# Minibinder mutants against an RNA-binding S4 domain-containing protein

The target is an RNA-binding S4 domain-containing protein from the FCB group.

Target sequence: MRIAQYLKLARIIKQRKVAKKACDRGMVSVAGRVVKPSHDVVVGDHILVEWPHRRVEIEVLDTPHGNVSKVRSKGLYHILQDVKLTDDALEFESLELT

Starting binder: PSVDELAKRLFEKVFGQVLEKNKAMLGSGDQVDEDDFMLVFHPKFEDELTELLKREVKSKREQERLKRKYKAKYIIEALKQIRAWLASQ

Here is the predicted structure of the unmutated complex.
């Protein structure tokens, strides 16, 4: 299963076109390497997705064929890291750049 | 106009473009997602900001300083504005 398809199936990125853009922009890594949207995902892969305000790392547990429910989609991966910057933290970082 | 004003105008342009593009990609009953919006906004804004600063600022060191400044500032502003827009829907 291609990583852009997997990210949408797992509902980590809600639109497949956005998942493709994120890969093309270097915001998605597997085993520490930036990947193309066509990268094949296998069980046991560690996927890192870096938003400007959030960082999510997962271990792939399953790559089923076809659509899955929202509830079942949470079982497709194990969260290794999920860090969000608050509005205050982002504002603090902006001030340090002056 | 100042570089600050040009960066503000650029932010407003890119924010609007990305919002419209995200809306156009939605299926029936779907809503713009904040995280998906930011994945599209950030790299597009950074690319266009880089080109703006190359045109307007001589010093490469100052270009990099201003790029970091405006990226941080307008990531925060984009989050605030997309959240406000979503709340108004």
């Amino acid at each position: 299963m291609r990583i852009a398809q997997y990210l949408k199936l797992a509902r980590i990125i809600k639109q497949r076109k956005v998942a493709k853009k994120a890969c093309d922009r270097g915001m998605v890594s597997v085993a520490g390497r930036v990947v193309k949207p066509s990268h094949d995902v296998v069980v046991g892969d560690h996927i890192l997705v870096e938003w400007p305000h959030r960082r999510v790392e997962i271990e792939v547990l399953d790559t089923p064929h076809g659509n899955v429910s929202k509830v079942r989609s949470k079982g497709l991966y194990h969260i290794l890291q999920d860090v969000k910057l608050t509005d205050d933290a982002l504002e603090f970082e902006s001030l340090e750049l002056t | 106009p100042s570089v600050d004003e040009l960066a503000k105008r650029l932010f407003e342009k890119v924010f609007g473009q990305v919002l419209e593009k995200n809306k156009a990609m939605l299926g029936s009953g779907d809503q713009v997602d904040e995280d998906d919006f930011m994945l599209v906004f950030h790299p597009k804004f950074e690319d266009e900001l880089t080109e703006l600063l190359k045109r307007e600022v001589k010093s490469k060191r100052e270009q990099e300083r201003l790029k970091r400044k405006y990226k941080a500032k307008y990531i925060i502003e984009a989050l605030k504005q997309i959240r406000a827009w979503l709340a108004s829907q």

Every structure and outcome here reflects a computer model's picture of the interface, not a laboratory measurement.

## L26F/D33S/D47L

Q: Binder D33 forms a salt bridge with target K14, D47 grazes target R25, and L26 has no regular partner. What does L26F/D33S/D47L do?

A: Predicted binding is about unchanged, so the start remains the incumbent, the best design so far. The bridge disappears while F26 meets target Q15, possibly offsetting the loss.

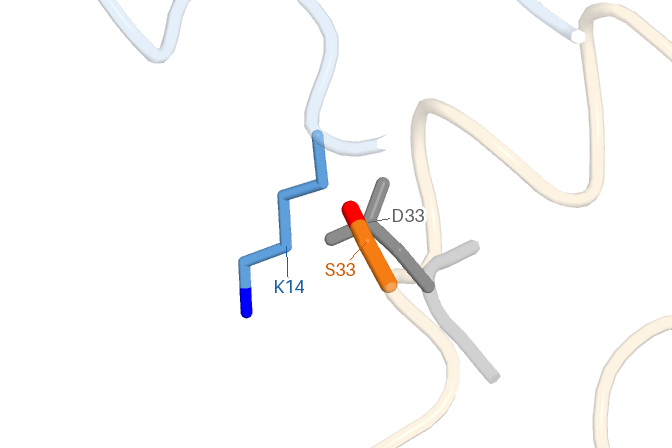
D33S beside target K14, with the old side chain gray, the new one orange and the target blue. Throughout, dashed lines are the polar contacts of just the one model drawn; a bond that most other predictions lack is treated as absent in the text.

## N22F/L39E/V40R

Q: Binder L39 nestles among target I13, V18, A22 and W51, V40 touches target V18, and N22 brushes target Q15. How does N22F/L39E/V40R fare?

A: It is predicted to diminish binding, and the mutant cannot be placed reliably. Burying charges against this hydrophobic patch is probably costly.

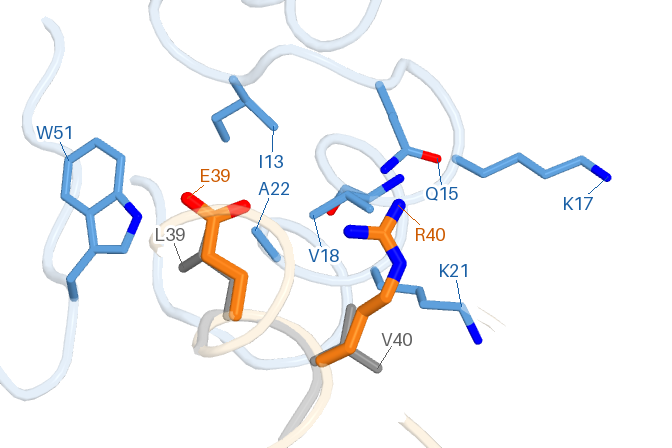
L39E/V40R overlaid on the incumbent's pose, near target I13, V18, A22 and W51.

## D33Y/D36Y/K69Y

Q: Binder D36 hydrogen-bonds to the backbone of target K14 and Q15, D33 pairs with target K14, and K69 skims target L97. What if all three become tyrosine?

A: The changes are predicted to diminish binding. No dependable arrangement emerges, perhaps because bulky, neutral rings cannot stand in for small carboxylates at this target loop.

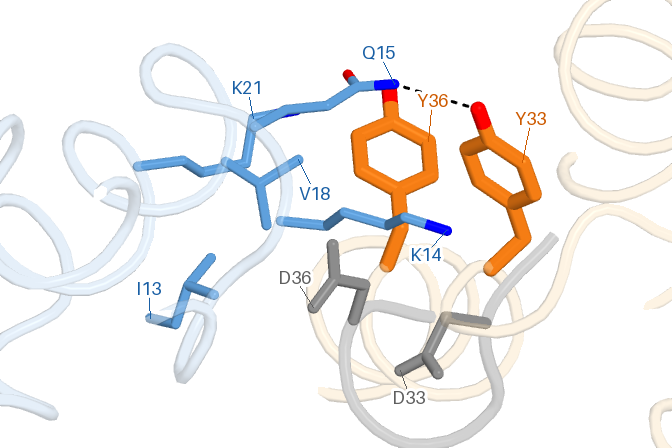
D33Y/D36Y near target I13, K14, Q15 and V18.

## D30E/D35F

Q: Binder D35 touches target W51, hydrogen-bonds to target H53 and pairs with target R54, while D30 has no lasting contact. What follows from D30E/D35F?

A: This pair is predicted to boost binding greatly, and the mutant becomes the incumbent. F35 keeps a backbone hydrogen bond to target W51 and lies against W51, H53 and R54. E30 only grazes target Q15, so aromatic packing is the likelier cause, though neither change is tested alone.

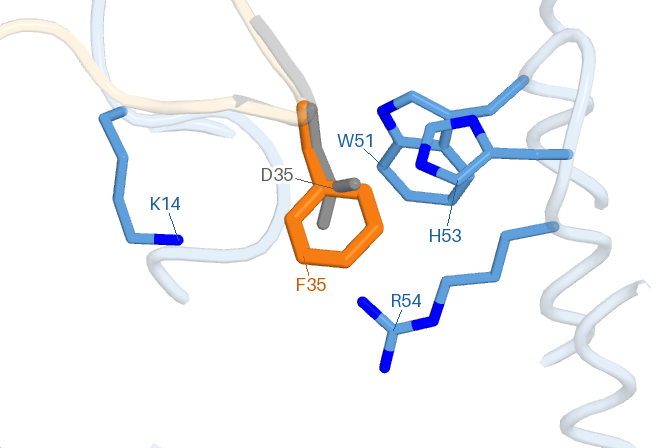
D35F with target W51, H53 and R54.

## L39W/I76Y

Q: Binder L39 occupies the patch around target V18 and W51, and I76 rests on target L90 and E91. How do the larger rings of L39W/I76Y do?

A: They are predicted to diminish binding sharply. The binder's placement becomes uncertain; tryptophan may overfill the space that leucine fits.

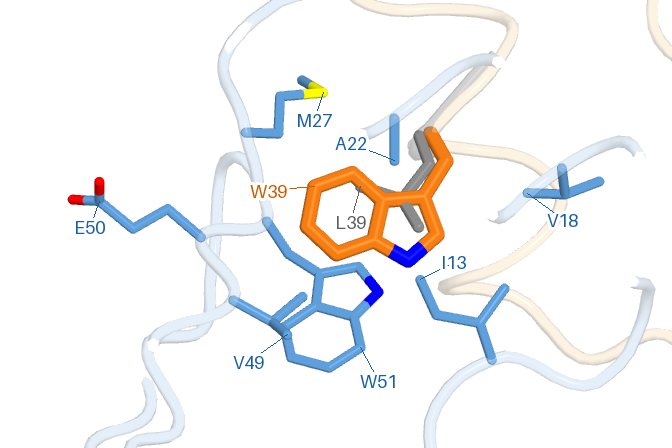
L39W overlaid on the incumbent's pose, among target I13, V18, M27 and W51.

## M38L/R65V/L79E

Q: Binder M38 touches target P52 and H53, L79 also meets that histidine, and R65 brushes target L97. What comes of M38L/R65V/L79E?

A: The trio is predicted to diminish binding greatly. E79 gains a hydrogen bond to target H53, but binder E34, F35 and L38 lose touch with it. One polar bond probably cannot repay the lost packing.

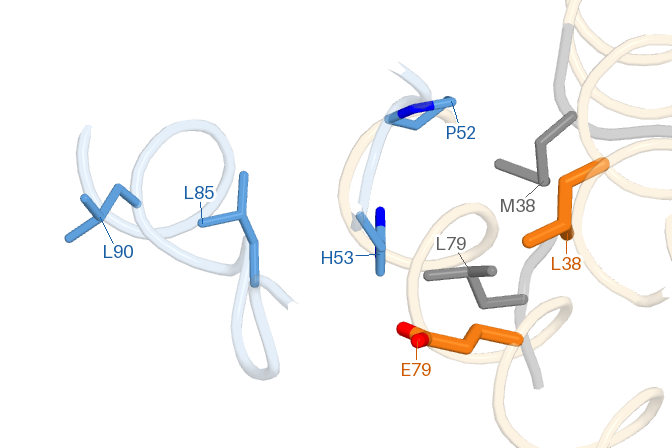
M38L/L79E around target P52 and H53.

## M25Y/F35N/R83E

Q: Binder M25 touches target Q15, F35 covers target W51, H53 and R54, and R83 pairs with target D87. What about M25Y/F35N/R83E?

A: The combination is predicted to boost binding and is carried forward. Y25 adds packing and a hydrogen bond with target K17. N35 keeps the backbone bond to target W51 and hydrogen-bonds to target H53, while E83 has no stable partner. The new bonds may outweigh the lost salt bridge.

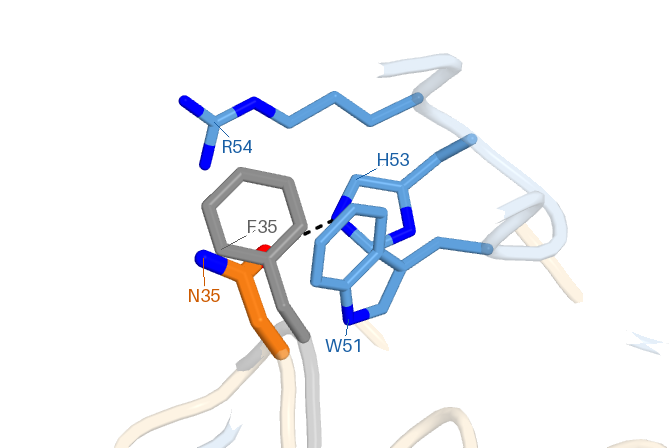
F35N beside target W51, H53 and R54.

## N35F/I76L

Q: Binder N35 bonds to target W51 and H53, and I76 now contacts target D87 and L90. How does N35F/I76L compare?

A: It is predicted to diminish binding severely, leaving no trustworthy pose. An earlier incumbent accommodates F35, so the cause may lie with L76 or the altered surroundings.

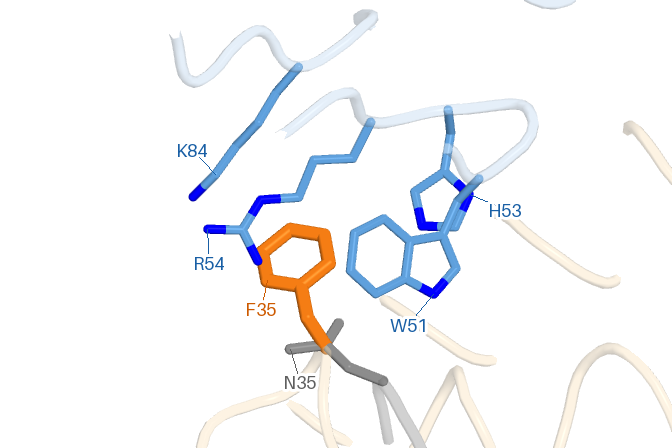
N35F near target W51, H53, R54 and K84.

## D36E/H42Y

Q: Binder D36 holds the backbone of target K14 and Q15, and H42 leans on target P52. What does enlarging both, as D36E/H42Y, do?

A: Doing so is predicted to diminish binding greatly. E36 keeps the backbone bonds and Y42 adds target M27, so their contacts do not explain the drop. Binder Y25 and V32 lose some packing, hinting at a disturbed fit nearby.

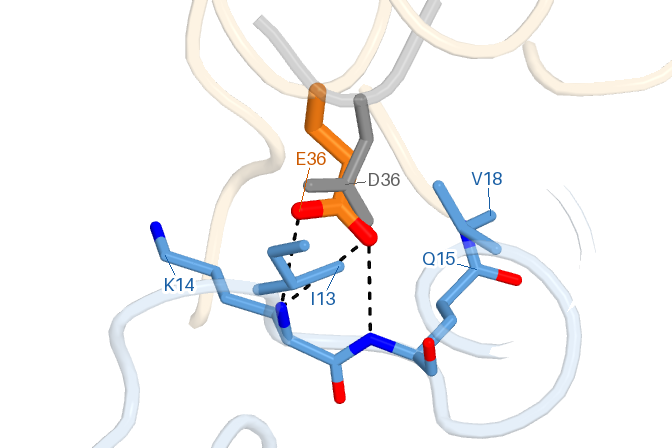
D36E with target I13, K14, Q15 and V18.

## V40I/I76Q

Q: Binder V40 meets target V18, and I76 meets target D87 and L90. What is the effect of V40I/I76Q?

A: These changes are predicted to diminish binding steeply. Both positions keep their partners, though binder Y25 loses packing with target K17, and L39 with target M27. Polar glutamine may suit target L90 poorly, but the contacts leave the cause unclear.

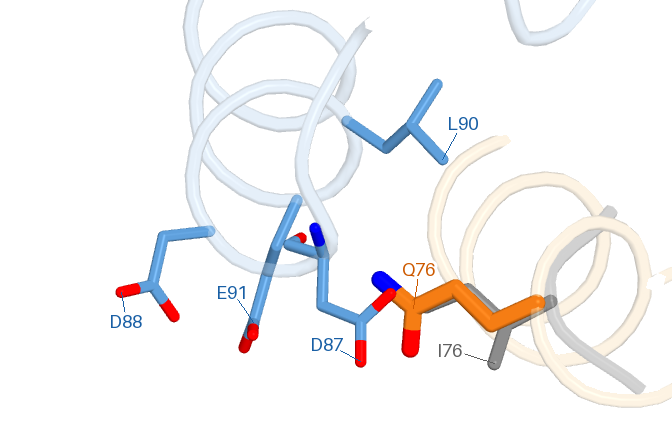
I76Q near target D87, L90 and E91.

## D33W/I76K

Q: With binder D33 bridging to target K14 and I76 against target D87 and L90, how does D33W/I76K fare?

A: It is predicted to diminish binding greatly, and its position is unresolved. Removing a salt bridge and charging a hydrophobic contact could both contribute.

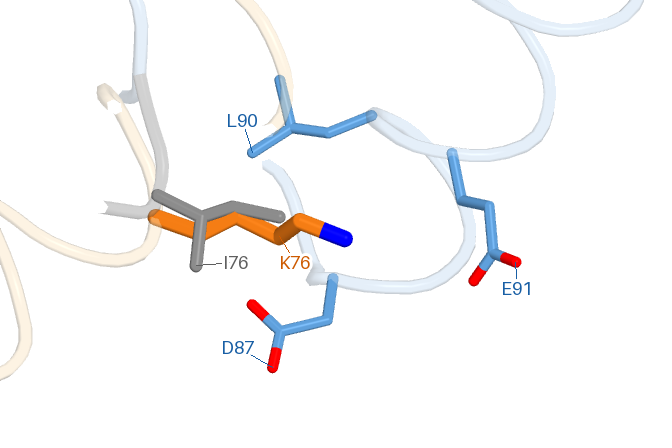
I76K beside target D87, L90 and E91.

## N35F/I76L/E83R

Q: Binder N35 bonds to target W51 and H53, I76 touches target D87 and L90, and E83 is unpaired. What happens when E83R joins N35F/I76L?

A: The set is predicted to diminish binding, though less than N35F/I76L alone. R83 regains its bridge to target D87, which probably softens the loss. F35 covers target W51, H53 and R54 again, while L76 meets target D87 and E91 but misses L90.

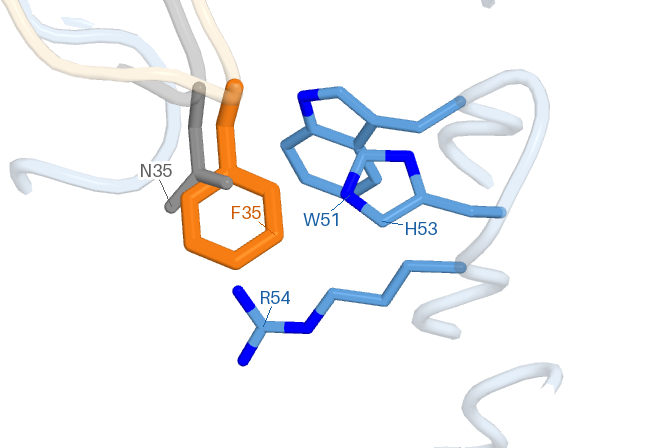
N35F with target W51, H53 and R54.

## V32I/P43L

Q: Binder V32 touches target Q15, while P43 contacts target R25 and M27, with a backbone hydrogen bond to the arginine. What does V32I/P43L bring?

A: Predicted binding stays roughly level, and the incumbent stands. L43 meets target K21 and R25, and binder E46 pairs with that arginine, but I32 leaves target Q15. Gains and losses plausibly cancel.

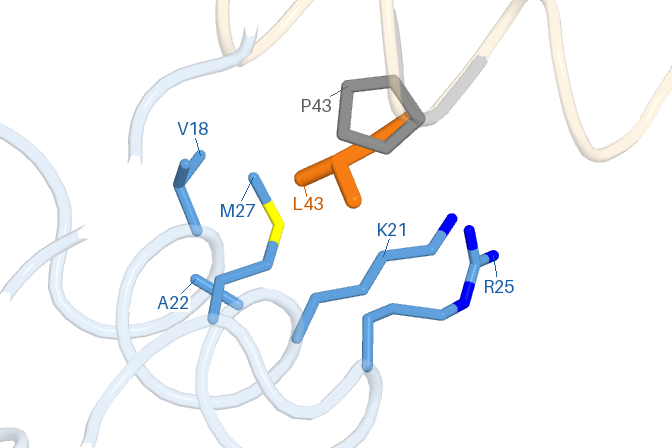
P43L near target K21, R25 and M27, with the incumbent overlaid on the mutant's pose.

## D36W/P43Q

Q: Binder D36 bonds to the target's K14 and Q15 backbone, and P43 sits against target R25 and M27. Where does D36W/P43Q lead?

A: The pair is predicted to diminish binding sharply. The binder shifts, W36 retains only target V18, and Q43 only target R25. Binder N35 also loses its backbone bond to target W51, suggesting that D36 helps align the wider interface.

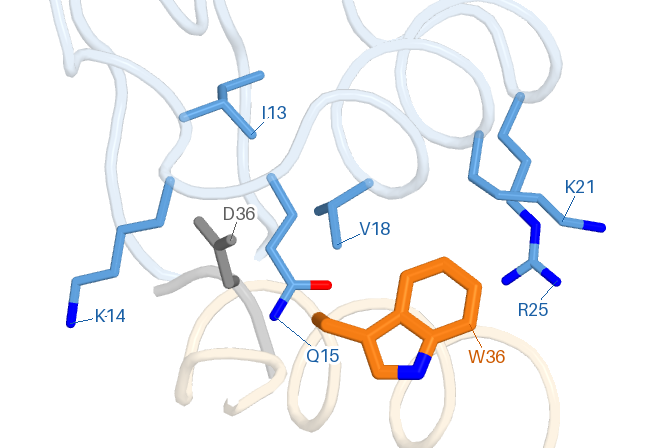
D36W near target K14, Q15 and V18.

## Q31F/D33E/V40F

Q: Binder Q31 and D33 both engage target K14, and V40 touches target V18. How does Q31F/D33E/V40F turn out?

A: It is predicted to diminish binding greatly. With no reliable placement, crowding by the new rings is only a guess at the cause.

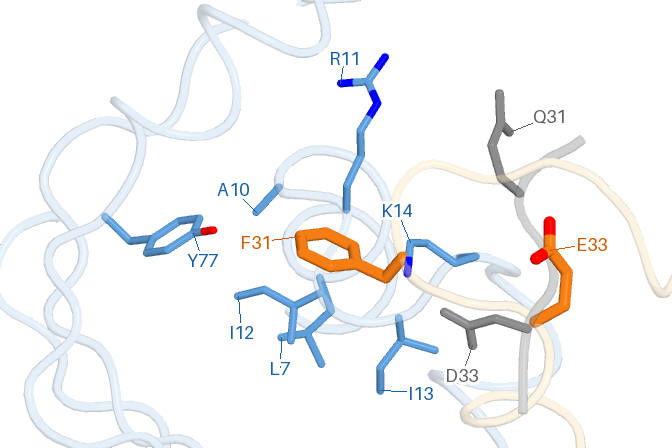
Q31F/D33E overlaid on the incumbent's pose, near target R11, I13 and K14.

## P43W/R68N

Q: Binder P43 contacts target R25 and M27, and R68 rests on target S94. What results from P43W/R68N?

A: The changes are predicted to boost binding greatly and are kept. W43 spreads across target V18, K21, A22, R25 and M27, while N68 makes no lasting contact. The broad ring likely buries more of the target helix, including the nonpolar stems of lysine and arginine, although its effect is not isolated.

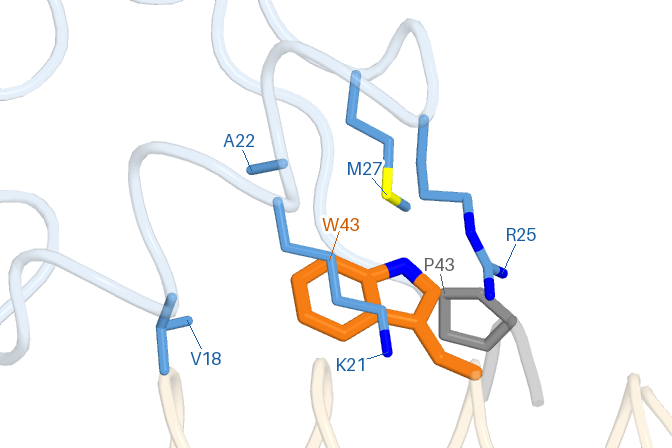
P43W with target V18, K21, A22, R25 and M27.

## What this target wants

The best design overall carries M25Y/D30E/D35N/P43W/R68N/R83E. Its interface is confidently modelled, and it is predicted to bind far better than the start.

Final binder: PSVDELAKRLFEKVFGQVLEKNKAYLGSGEQVDENDFMLVFHWKFEDELTELLKREVKSKREQERLKNKYKAKYIIEALKQIEAWLASQ

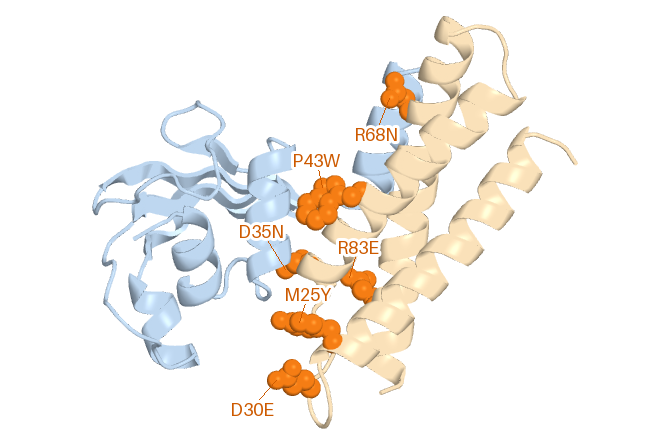
The final complex, with the target pale blue, the binder pale orange and side chains that differ from the start as orange spheres.

The predictions favor a hydrophobic center on the binder's second helix: leucine at 39 against target V18, M27 and W51, compact valine at 40, and a broad aromatic at 43 along the target helix.

Around it, they favor short polar side chains, with binder D36 bonding to the backbone of target K14 and Q15, and N35 to target W51 and H53. Phenylalanine also serves at 35 in some settings. At the edges, binder Y25 meets target Q15 and D33 pairs with target K14, though that bridge appears dispensable in one mutant. Nonpolar binder M38 and L79 flank target H53, and I76 covers target L90.

The predictions argue against charge or extra bulk at binder 39 and 40, anything longer than aspartate at 36, and replacing I76. Each caution rests on mutants with several changes, so the blame on any single position is an inference.